# Reading an antibody interface on a Hymenobacter cyclase

The surface this antibody Fv covers is a helical stretch of a cyclase from Hymenobacter, together with the loop and strand that follow it. It offers a mix of nonpolar side chains, charged groups and exposed backbone.

Target sequence: MANPTPVHSITTHEVADFATWKKAFDAAAPIRARHGLQVHGVYSAPDNANLVTIHGEAPSLEAIQGHFADPEFHAAMKGAGVKSAPDTKMLHKHA

Starting Fv: VH: QVQLVQSGAEVKKPGASVKVSCKASGYTFTDYFMNWVRQAPGQGLEWMGDIDLKNGNTQYDKKFQGRVTMTRDTSISTAYMELSRLRSDDTAVYYCARAPIRYDEGGYFDVWGQGTTVTVSS VL: DIQMTQSPSFLSASVGDRVTITCRASQGILNKLAWYQQKPEKAPKRLIYAASSLSSGVPSRFSGSGSGTEFTLTISSLQPEDFATYYCQQFNGVWWTFGQGTKLEIK

Structure prediction before any mutation:
């Protein structure tokens, strides 16, 4: 059996208000910790401050998928003012 | 003894609004999401959105964004779904269904209301 | 959005047959899948949750299996009361999505 390989996520979605979203995002850290997710960066688009991209990393694909399927994460997303369905790329890092 | 009881059938004209209620009993209301699902005649199940019953935060499917409002009154353990600017293709049975919030129980619709028929016709 | 595709859309079978209904997710959902049975003019009833856990009061002839992207509902020996439409449902933490349904007719 191959061991799990760390998986990176690049998630983009639009939010109603960045500052409001960021507070909720920071408060959700315990949910991320439950699944072993680390946040490497939070970015906004230069031409739209409410278009947010998040770079995360988890120990496996199963861990990232478990985080996204967490009902407590679902509750947190409702409170954060996310306006669009997230666009998530799940990736292996090579460089 | 866990139960969701919905309000009665409605007949509406195009352009009107409808508000369906869903009263919960037999459990702790605020430990759950309340989901609203509709089913047009002869069609499948269509998720409309849900509400966190503790704090009132909502999420709606894109198809209904701007026309649907989901609310609740925790003092009477009742959830509401209001759909505005009704069209004939909104004719459907509307269901409420609860989903647990706890991480280790999953987010599945374990209890459903009996359904509320909404007919939109001229 | 995660799309859920059921197959077949309808099927006809005899009492006593083994019936299998398949649900495919467009991306991995672990075991976060439920199966529902709906009889005409009734609310859906949950049969299976967490892909394979049998809901209380559901006969043991019903079983679920699968994980990731491919899931099955099996009825090991079809009974007359199993005439219904069956739906799978996923939860990805953000959106709930139902399959289009499988109508099961009993000969």
């Amino acid at each position: 059996m191959a061991n799990p390989t760390p998986v990176h996520s690049i998630t983009t979605h639009e939010v109603a208000d960045f500052a409001t979203w960021k507070k909720a995002f920071d408060a959700a850290a315990p949910i991320r910790a439950r699944h072993g997710l680390q946040v490497h960066g939070v970015y906004s688009a230069p031409d739209n401050a409410n278009l947010v991209t998040i770079h995360g990393e988890a120990p496996s694909l199963e861990a990232i998928q478990g985080h996204f399927a967490d009902p407590e994460f679902h509750a947190a997303m409702k409170g954060a003012g996310v306006k669009s369905a997230p666009d998530t790329k799940m990736l292996h890092k090579h460089a | 003894q866990v139960q969701l009881v919905q309000s009665g059938a409605e007949v509406k004209k195009p352009g009107a609004s409808v508000k369906v209620s869903c009263k919960a009993s037999g459990y702790t209301f605020t430990d759950y999401f309340m989901n609203w699902v509709r089913q047009a005649p002869g069609q499948g199940l269509e998720w409309m959105g849900d509400i966190d019953l503790k704090n009132g935060n909502t999420q709606y499917d894109k198809k209904f964004q701007g026309r649907v409002t989901m609310t609740r009154d925790t003092s009477i353990s009742t959830a509401y779904m209001e759909l505005s600017r009704l069209r004939s293709d909104d004719t459907a049975v509307y269901y409420c269904a609860r989903a647990p919030i706890r991480y280790d129980e999953g987010g599945y619709f374990d209890v459903w209301g009996q359904g509320t028929t909404v007919t939109v016709s001229s | 959005d995660i799309q859920m595709t059921q197959s077949p859309s309808f099927l006809s079978a005899s009492v006593g047959d083994r019936v299998t209904i398949t649900c495919r997710a467009s991306q991995g959902i672990l075991n976060k899948l439920a199966w529902y049975q709906q009889k005409p003019e009734k609310a859906p009833k949950r049969l299976i949750y967490a892909a394979s856990s049998l809901s209380s009061g559901v006969p043991s002839r019903f079983s679920g299996s699968g994980s990731g992207t491919e899931f099955t509902l099996t009825i090991s020996s079809l009974q007359p009361e199993d005439f219904a439409t069956y739906y799978c449902q996923q939860f990805n933490g953000v959106w709930w999505t139902f399959g289009q349904g499988t109508k099961l007719e009993i000969k």

Every structure and outcome here is a computational prediction, not a laboratory measurement. Residues are numbered sequentially along each chain, without an antibody scheme. Binder residues are marked heavy or light, and all others are the target's. Each mutant is compared with the working design, the best so far, which is initially the starting Fv.

## Heavy N57Q

Heavy N57, in CDR-H2, rests against the target's K78. What happens when its amide reaches one carbon farther?

Predicted affinity is lower. The mutant cannot be placed reliably on the target, so it is only a guess that the longer side chain fits less well beside the lysine.

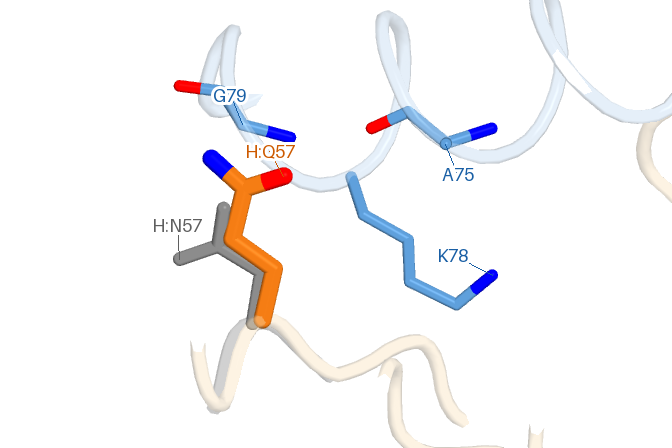
Heavy N57Q is overlaid on the earlier pose near A75, K78 and G79, with the old side chain gray, the new one orange and target residues blue. These views use one predicted model apiece and draw its polar contacts as dashes; the discussion ignores those that don't recur across predictions.

## Heavy F33H

Heavy F33, in CDR-H1, lies against P71, H74, A75 and K78. How does a smaller, polar ring fare there?

It brings a large predicted loss. The binding geometry is uncertain, but histidine probably covers this helical surface less well than a nonpolar ring does.

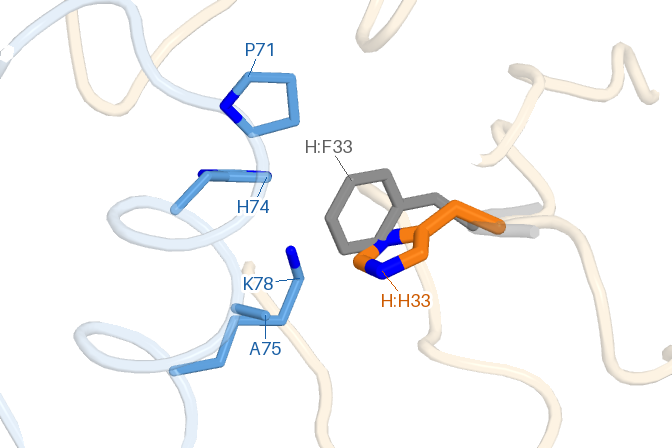
Heavy F33H is overlaid on the earlier pose beside P71, H74, A75 and K78.

## Heavy G107K

Heavy G107, in CDR-H3, only grazes P71. What does a long, positive side chain do in its place?

The result is a predicted loss, with no dependable structure to explain it. Lysine may crowd the site, or the loop may need glycine's flexibility.

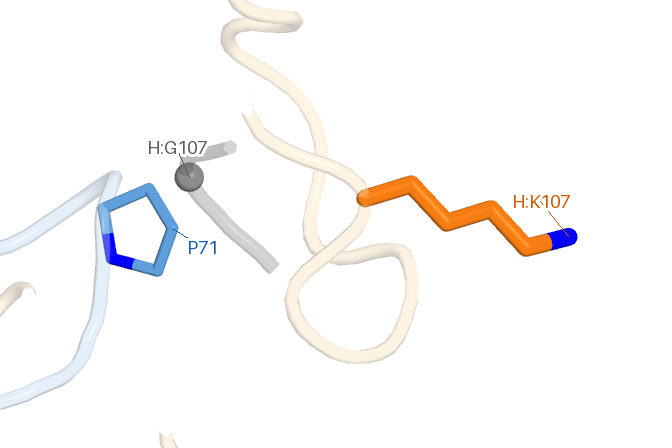
Heavy G107K is superimposed on the earlier pose next to P71.

## Heavy F33L

Suppose heavy F33 meets P71, H74, A75 and K78 as a leucine, nonpolar but branched. What follows?

Predicted affinity is far lower, and the new contacts are uncertain. Since histidine also does poorly, the position seems to need both a flat ring and nonpolar character.

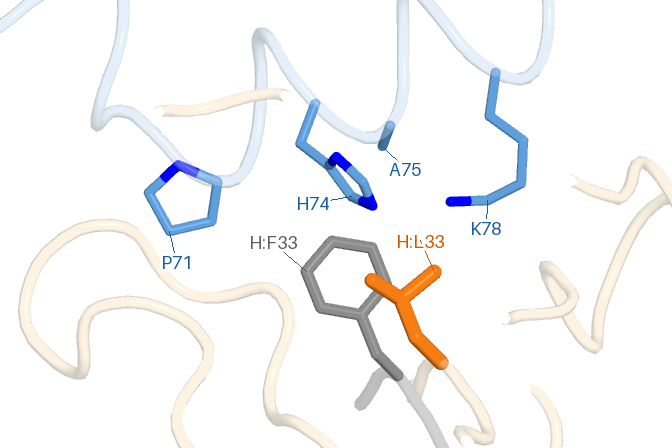
Heavy F33L is shown with P71, H74, A75 and K78.

## Heavy D50Y

Heavy D50, in CDR-H2, hydrogen-bonds to H74 and lies against K78 in a salt bridge. How does trading its charge for an aromatic surface turn out?

The predicted loss is large. No trustworthy pose emerges, but tyrosine cannot make the salt bridge, and its bulk may add to the cost.

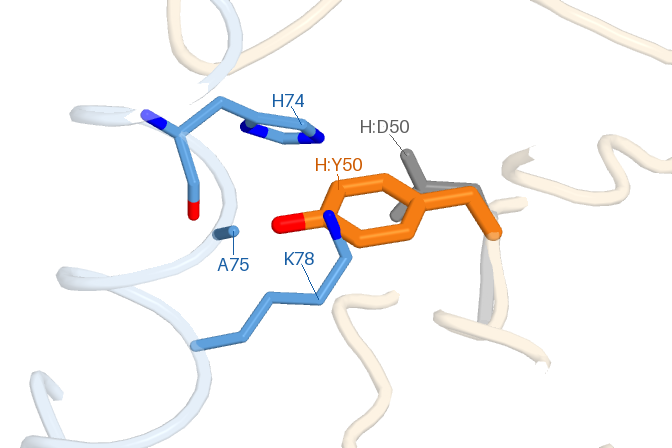
Heavy D50Y is overlaid on the earlier pose near H74, A75 and K78.

## Light F91R

Light F91, in CDR-L3, contacts A69, P71 and H74. What comes of putting arginine there?

Predicted affinity is lower, so the starting Fv remains the working design. The mutant's placement is unclear, though burying a charge where a nonpolar ring sat is plausibly costly.

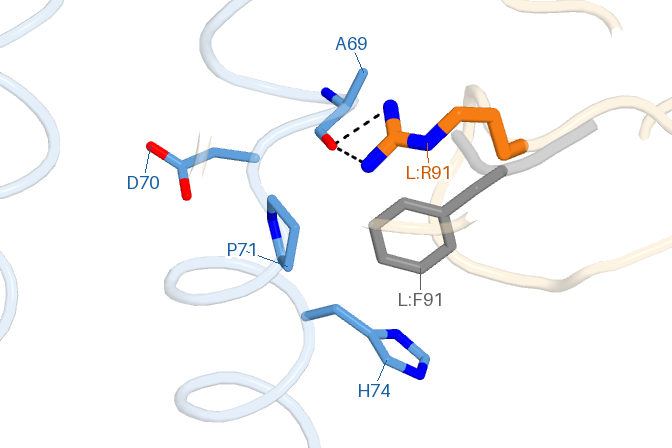
Light F91R is shown with A69, D70, P71 and H74.

## Heavy G106M

Heavy G106, in CDR-H3, makes only glancing contact with P71. What happens when it becomes methionine?

This is a predicted gain, and the substitution joins the working design. Heavy M106 packs against A69, P71 and H74, suggesting that its flexible, nonpolar chain fills space that glycine leaves open. Elsewhere, heavy D52 reaches K78, light V94 meets F73 and light W95 meets K83, while heavy F33 loses P71.

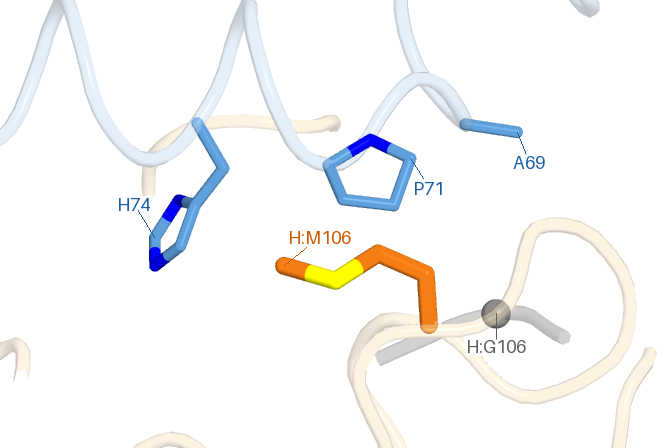
Heavy G106M is shown with A69, P71 and H74, the old binder overlaid on the new pose.

## Light N92L

Light N92, in CDR-L3, just brushes F68 and P86. How does a nonpolar residue of similar size compare?

Predicted affinity is higher, and leucine is carried forward alongside heavy M106. It settles against F68 and M90, while light L30 picks up L61 and M90. Better coverage of this hydrophobic patch apparently outweighs losing heavy D50's hydrogen bond to H74 and the contacts of heavy D52 and heavy Q59 with K78.

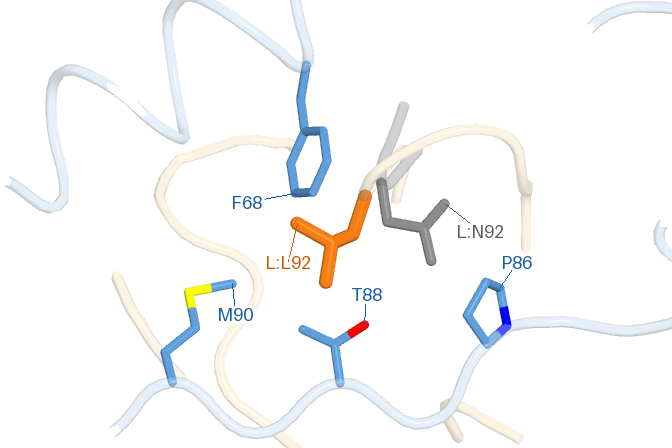
Light N92L is shown with F68, P86, T88 and M90.

## Heavy Y103F

In the working design, heavy Y103 of CDR-H3 leans on G66 and A69. What is the effect of removing its hydroxyl?

A predicted loss follows, so tyrosine stays. The phenylalanine contacts P71 instead, heavy M106 loses A69, and several light-chain contacts come and go. The hydroxyl may help position the ring, though these scattered changes give no single explanation.

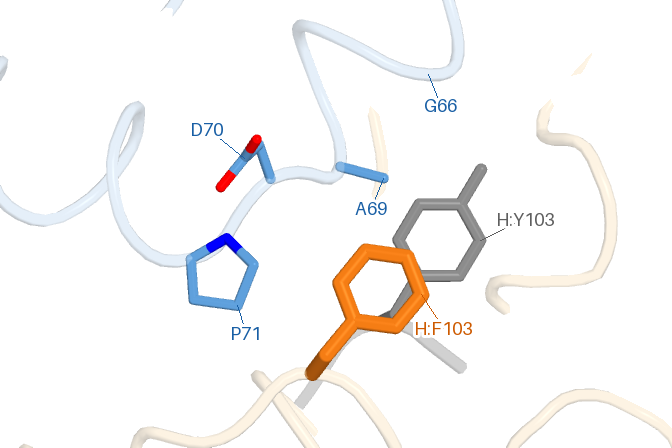
Heavy Y103F is shown with G66, A69, D70 and P71.

## Light G93N

Light G93, in CDR-L3, has only faint contact with F68, F73 and H74. What does a short amide side chain do here?

Predicted affinity is higher, and the working design takes on this substitution too. Light N93 lies against F68 and P86 and hydrogen-bonds to T88, so it probably suits a spot where nonpolar surface borders a hydroxyl. Heavy Q59 also regains K78, light V94 touches P86, and framework residue heavy Q65 hydrogen-bonds to the backbone of K83.

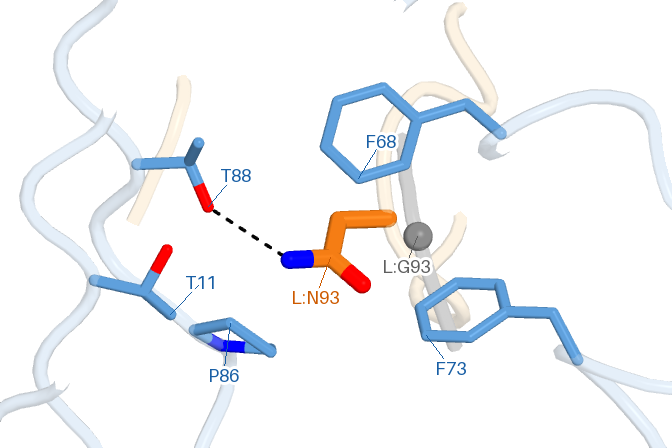
Light G93N is shown with T11, F68, F73, P86 and T88.

## Heavy I101V

Heavy I101, in CDR-H3, sits against P71. How does valine, one carbon smaller, perform?

Predicted affinity is far lower, and isoleucine is retained. Valine still touches P71, and the only contact lost is heavy Q65's bond to K83. Looser packing on the proline is possible, but the contacts do not explain so large an effect.

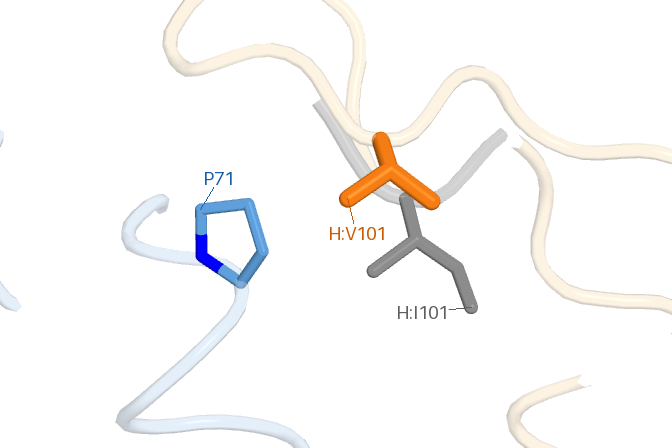
Heavy I101V is shown next to P71.

## Heavy Q59D

Heavy Q59, in CDR-H2, lies along K78. What happens with a shorter, negative side chain beside that lysine?

The answer is a large predicted loss, so glutamine stays. Aspartate does form a salt bridge with K78 and a hydrogen bond to the backbone of G79, but heavy Q65 loses K83 and light V94 loses P86. With heavy D50 already paired to K78, another carboxylate may cost more in repulsion and lost hydration than it returns.

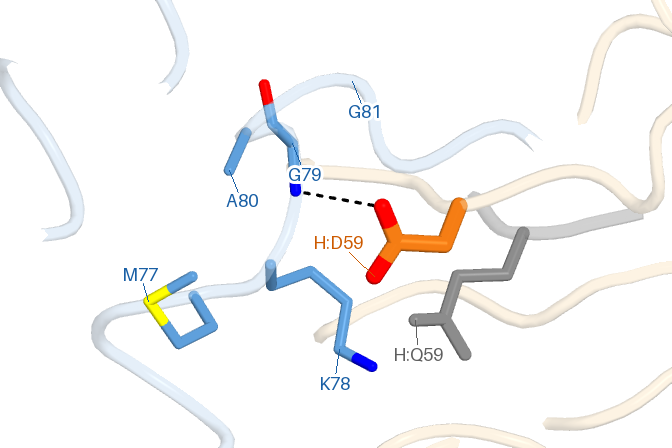
Heavy Q59D is shown with M77, K78, G79, A80 and G81.

## Light N93H

Light N93 touches F68 and P86 and hydrogen-bonds to T88. How does histidine, also polar but larger, compare?

Predicted affinity is lower, so asparagine remains. Histidine keeps those contacts and adds F73, while light N31 gains a hydrogen bond to the target's Q65. The contacts therefore do not account for the result, although the ring may be a strained fit.

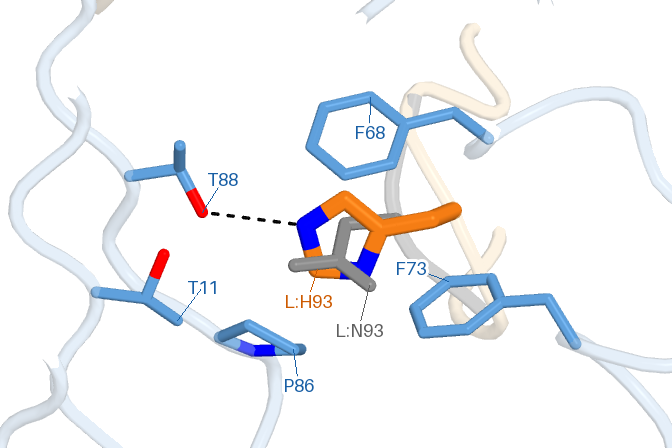
Light N93H is shown with T11, F68, F73, P86 and T88.

## Light L30S

Light L30, in CDR-L1, contacts the target's I64, Q65 and M90. What does a small, polar serine do there?

It causes a large predicted loss and is not kept. Of those partners, serine retains only the target's Q65. Heavy-chain contacts also rearrange, including a new salt bridge from heavy K62 to E14, but the likeliest cause is uncovering the nonpolar I64 and M90.

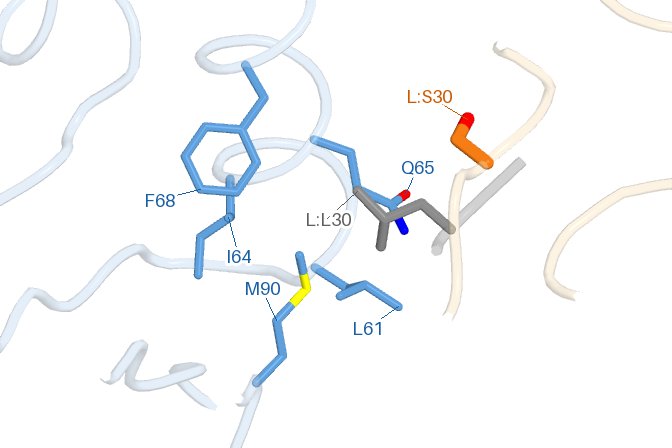
Light L30S is shown with the target's L61, I64, Q65, F68 and M90.

## Heavy N57Y

Heavy N57 still rests against K78. What if an aromatic ring takes the amide's place?

Predicted affinity is lower, leaving the working design unchanged. Tyrosine touches both K78 and G79, but heavy D50 stops packing against K78 and heavy Q65 loses its bond to K83. Together with the glutamine mutant, this suggests that a compact residue fits best here.

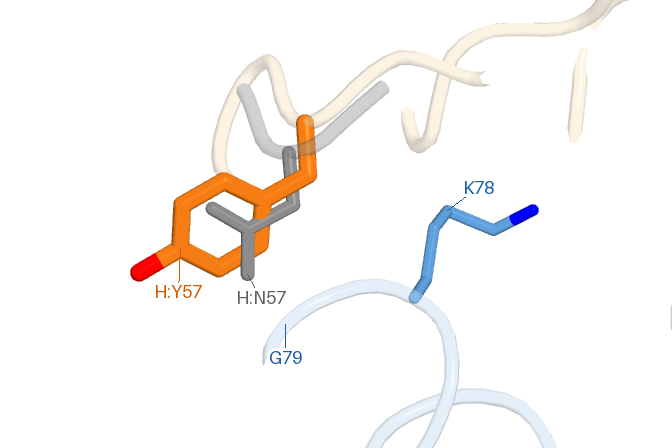
Heavy N57Y is shown with K78 and G79.

## Heavy G106M with light N92L/G93N

The best design in the series carries heavy G106M and light N92L/G93N. Its predicted affinity is far higher than that of the starting Fv, and its interface is modelled with confidence.

Final Fv: VH: QVQLVQSGAEVKKPGASVKVSCKASGYTFTDYFMNWVRQAPGQGLEWMGDIDLKNGNTQYDKKFQGRVTMTRDTSISTAYMELSRLRSDDTAVYYCARAPIRYDEMGYFDVWGQGTTVTVSS VL: DIQMTQSPSFLSASVGDRVTITCRASQGILNKLAWYQQKPEKAPKRLIYAASSLSSGVPSRFSGSGSGTEFTLTISSLQPEDFATYYCQQFLNVWWTFGQGTKLEIK

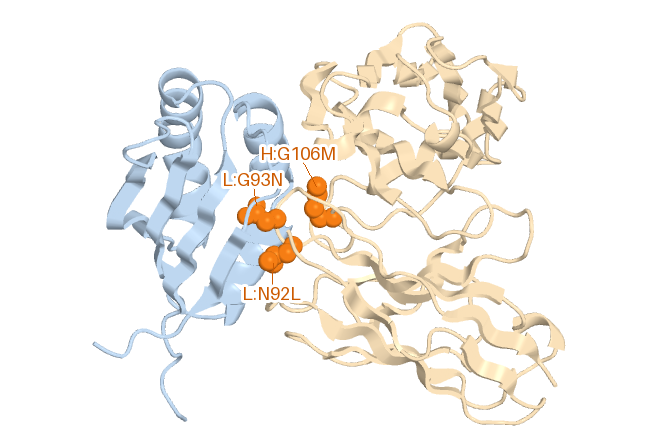
The whole final complex shows the target in pale blue and the binder in pale orange, with side chains that differ from the start as orange spheres.

## What this target wants from a binder

Around A69, P71 and H74, the predictions favor well-fitted nonpolar side chains: methionine at heavy 106, isoleucine at heavy 101, and phenylalanine at heavy 33 and light 91. Nearby they prefer glycine to lysine at heavy 107, and tyrosine at heavy 103, which hydrogen-bonds to D70 in the final model.

On the hydrophobic patch of I64, F68 and M90, they favor leucines at light 30 and light 92. At its edge, asparagine at light 93 supplies a compact polar partner for T88.

Around K78, they favor a salt bridge from heavy D50, flanked by neutral heavy N57 and heavy Q59.

The predictions argue against bulk at heavy 50 or heavy 57, another acid at heavy 59, positive charges near P71, and smaller side chains at heavy 101 or light 30. Extra contacts alone are a poor guide, since heavy Q59D, light N93H and heavy N57Y each add some while lowering predicted affinity.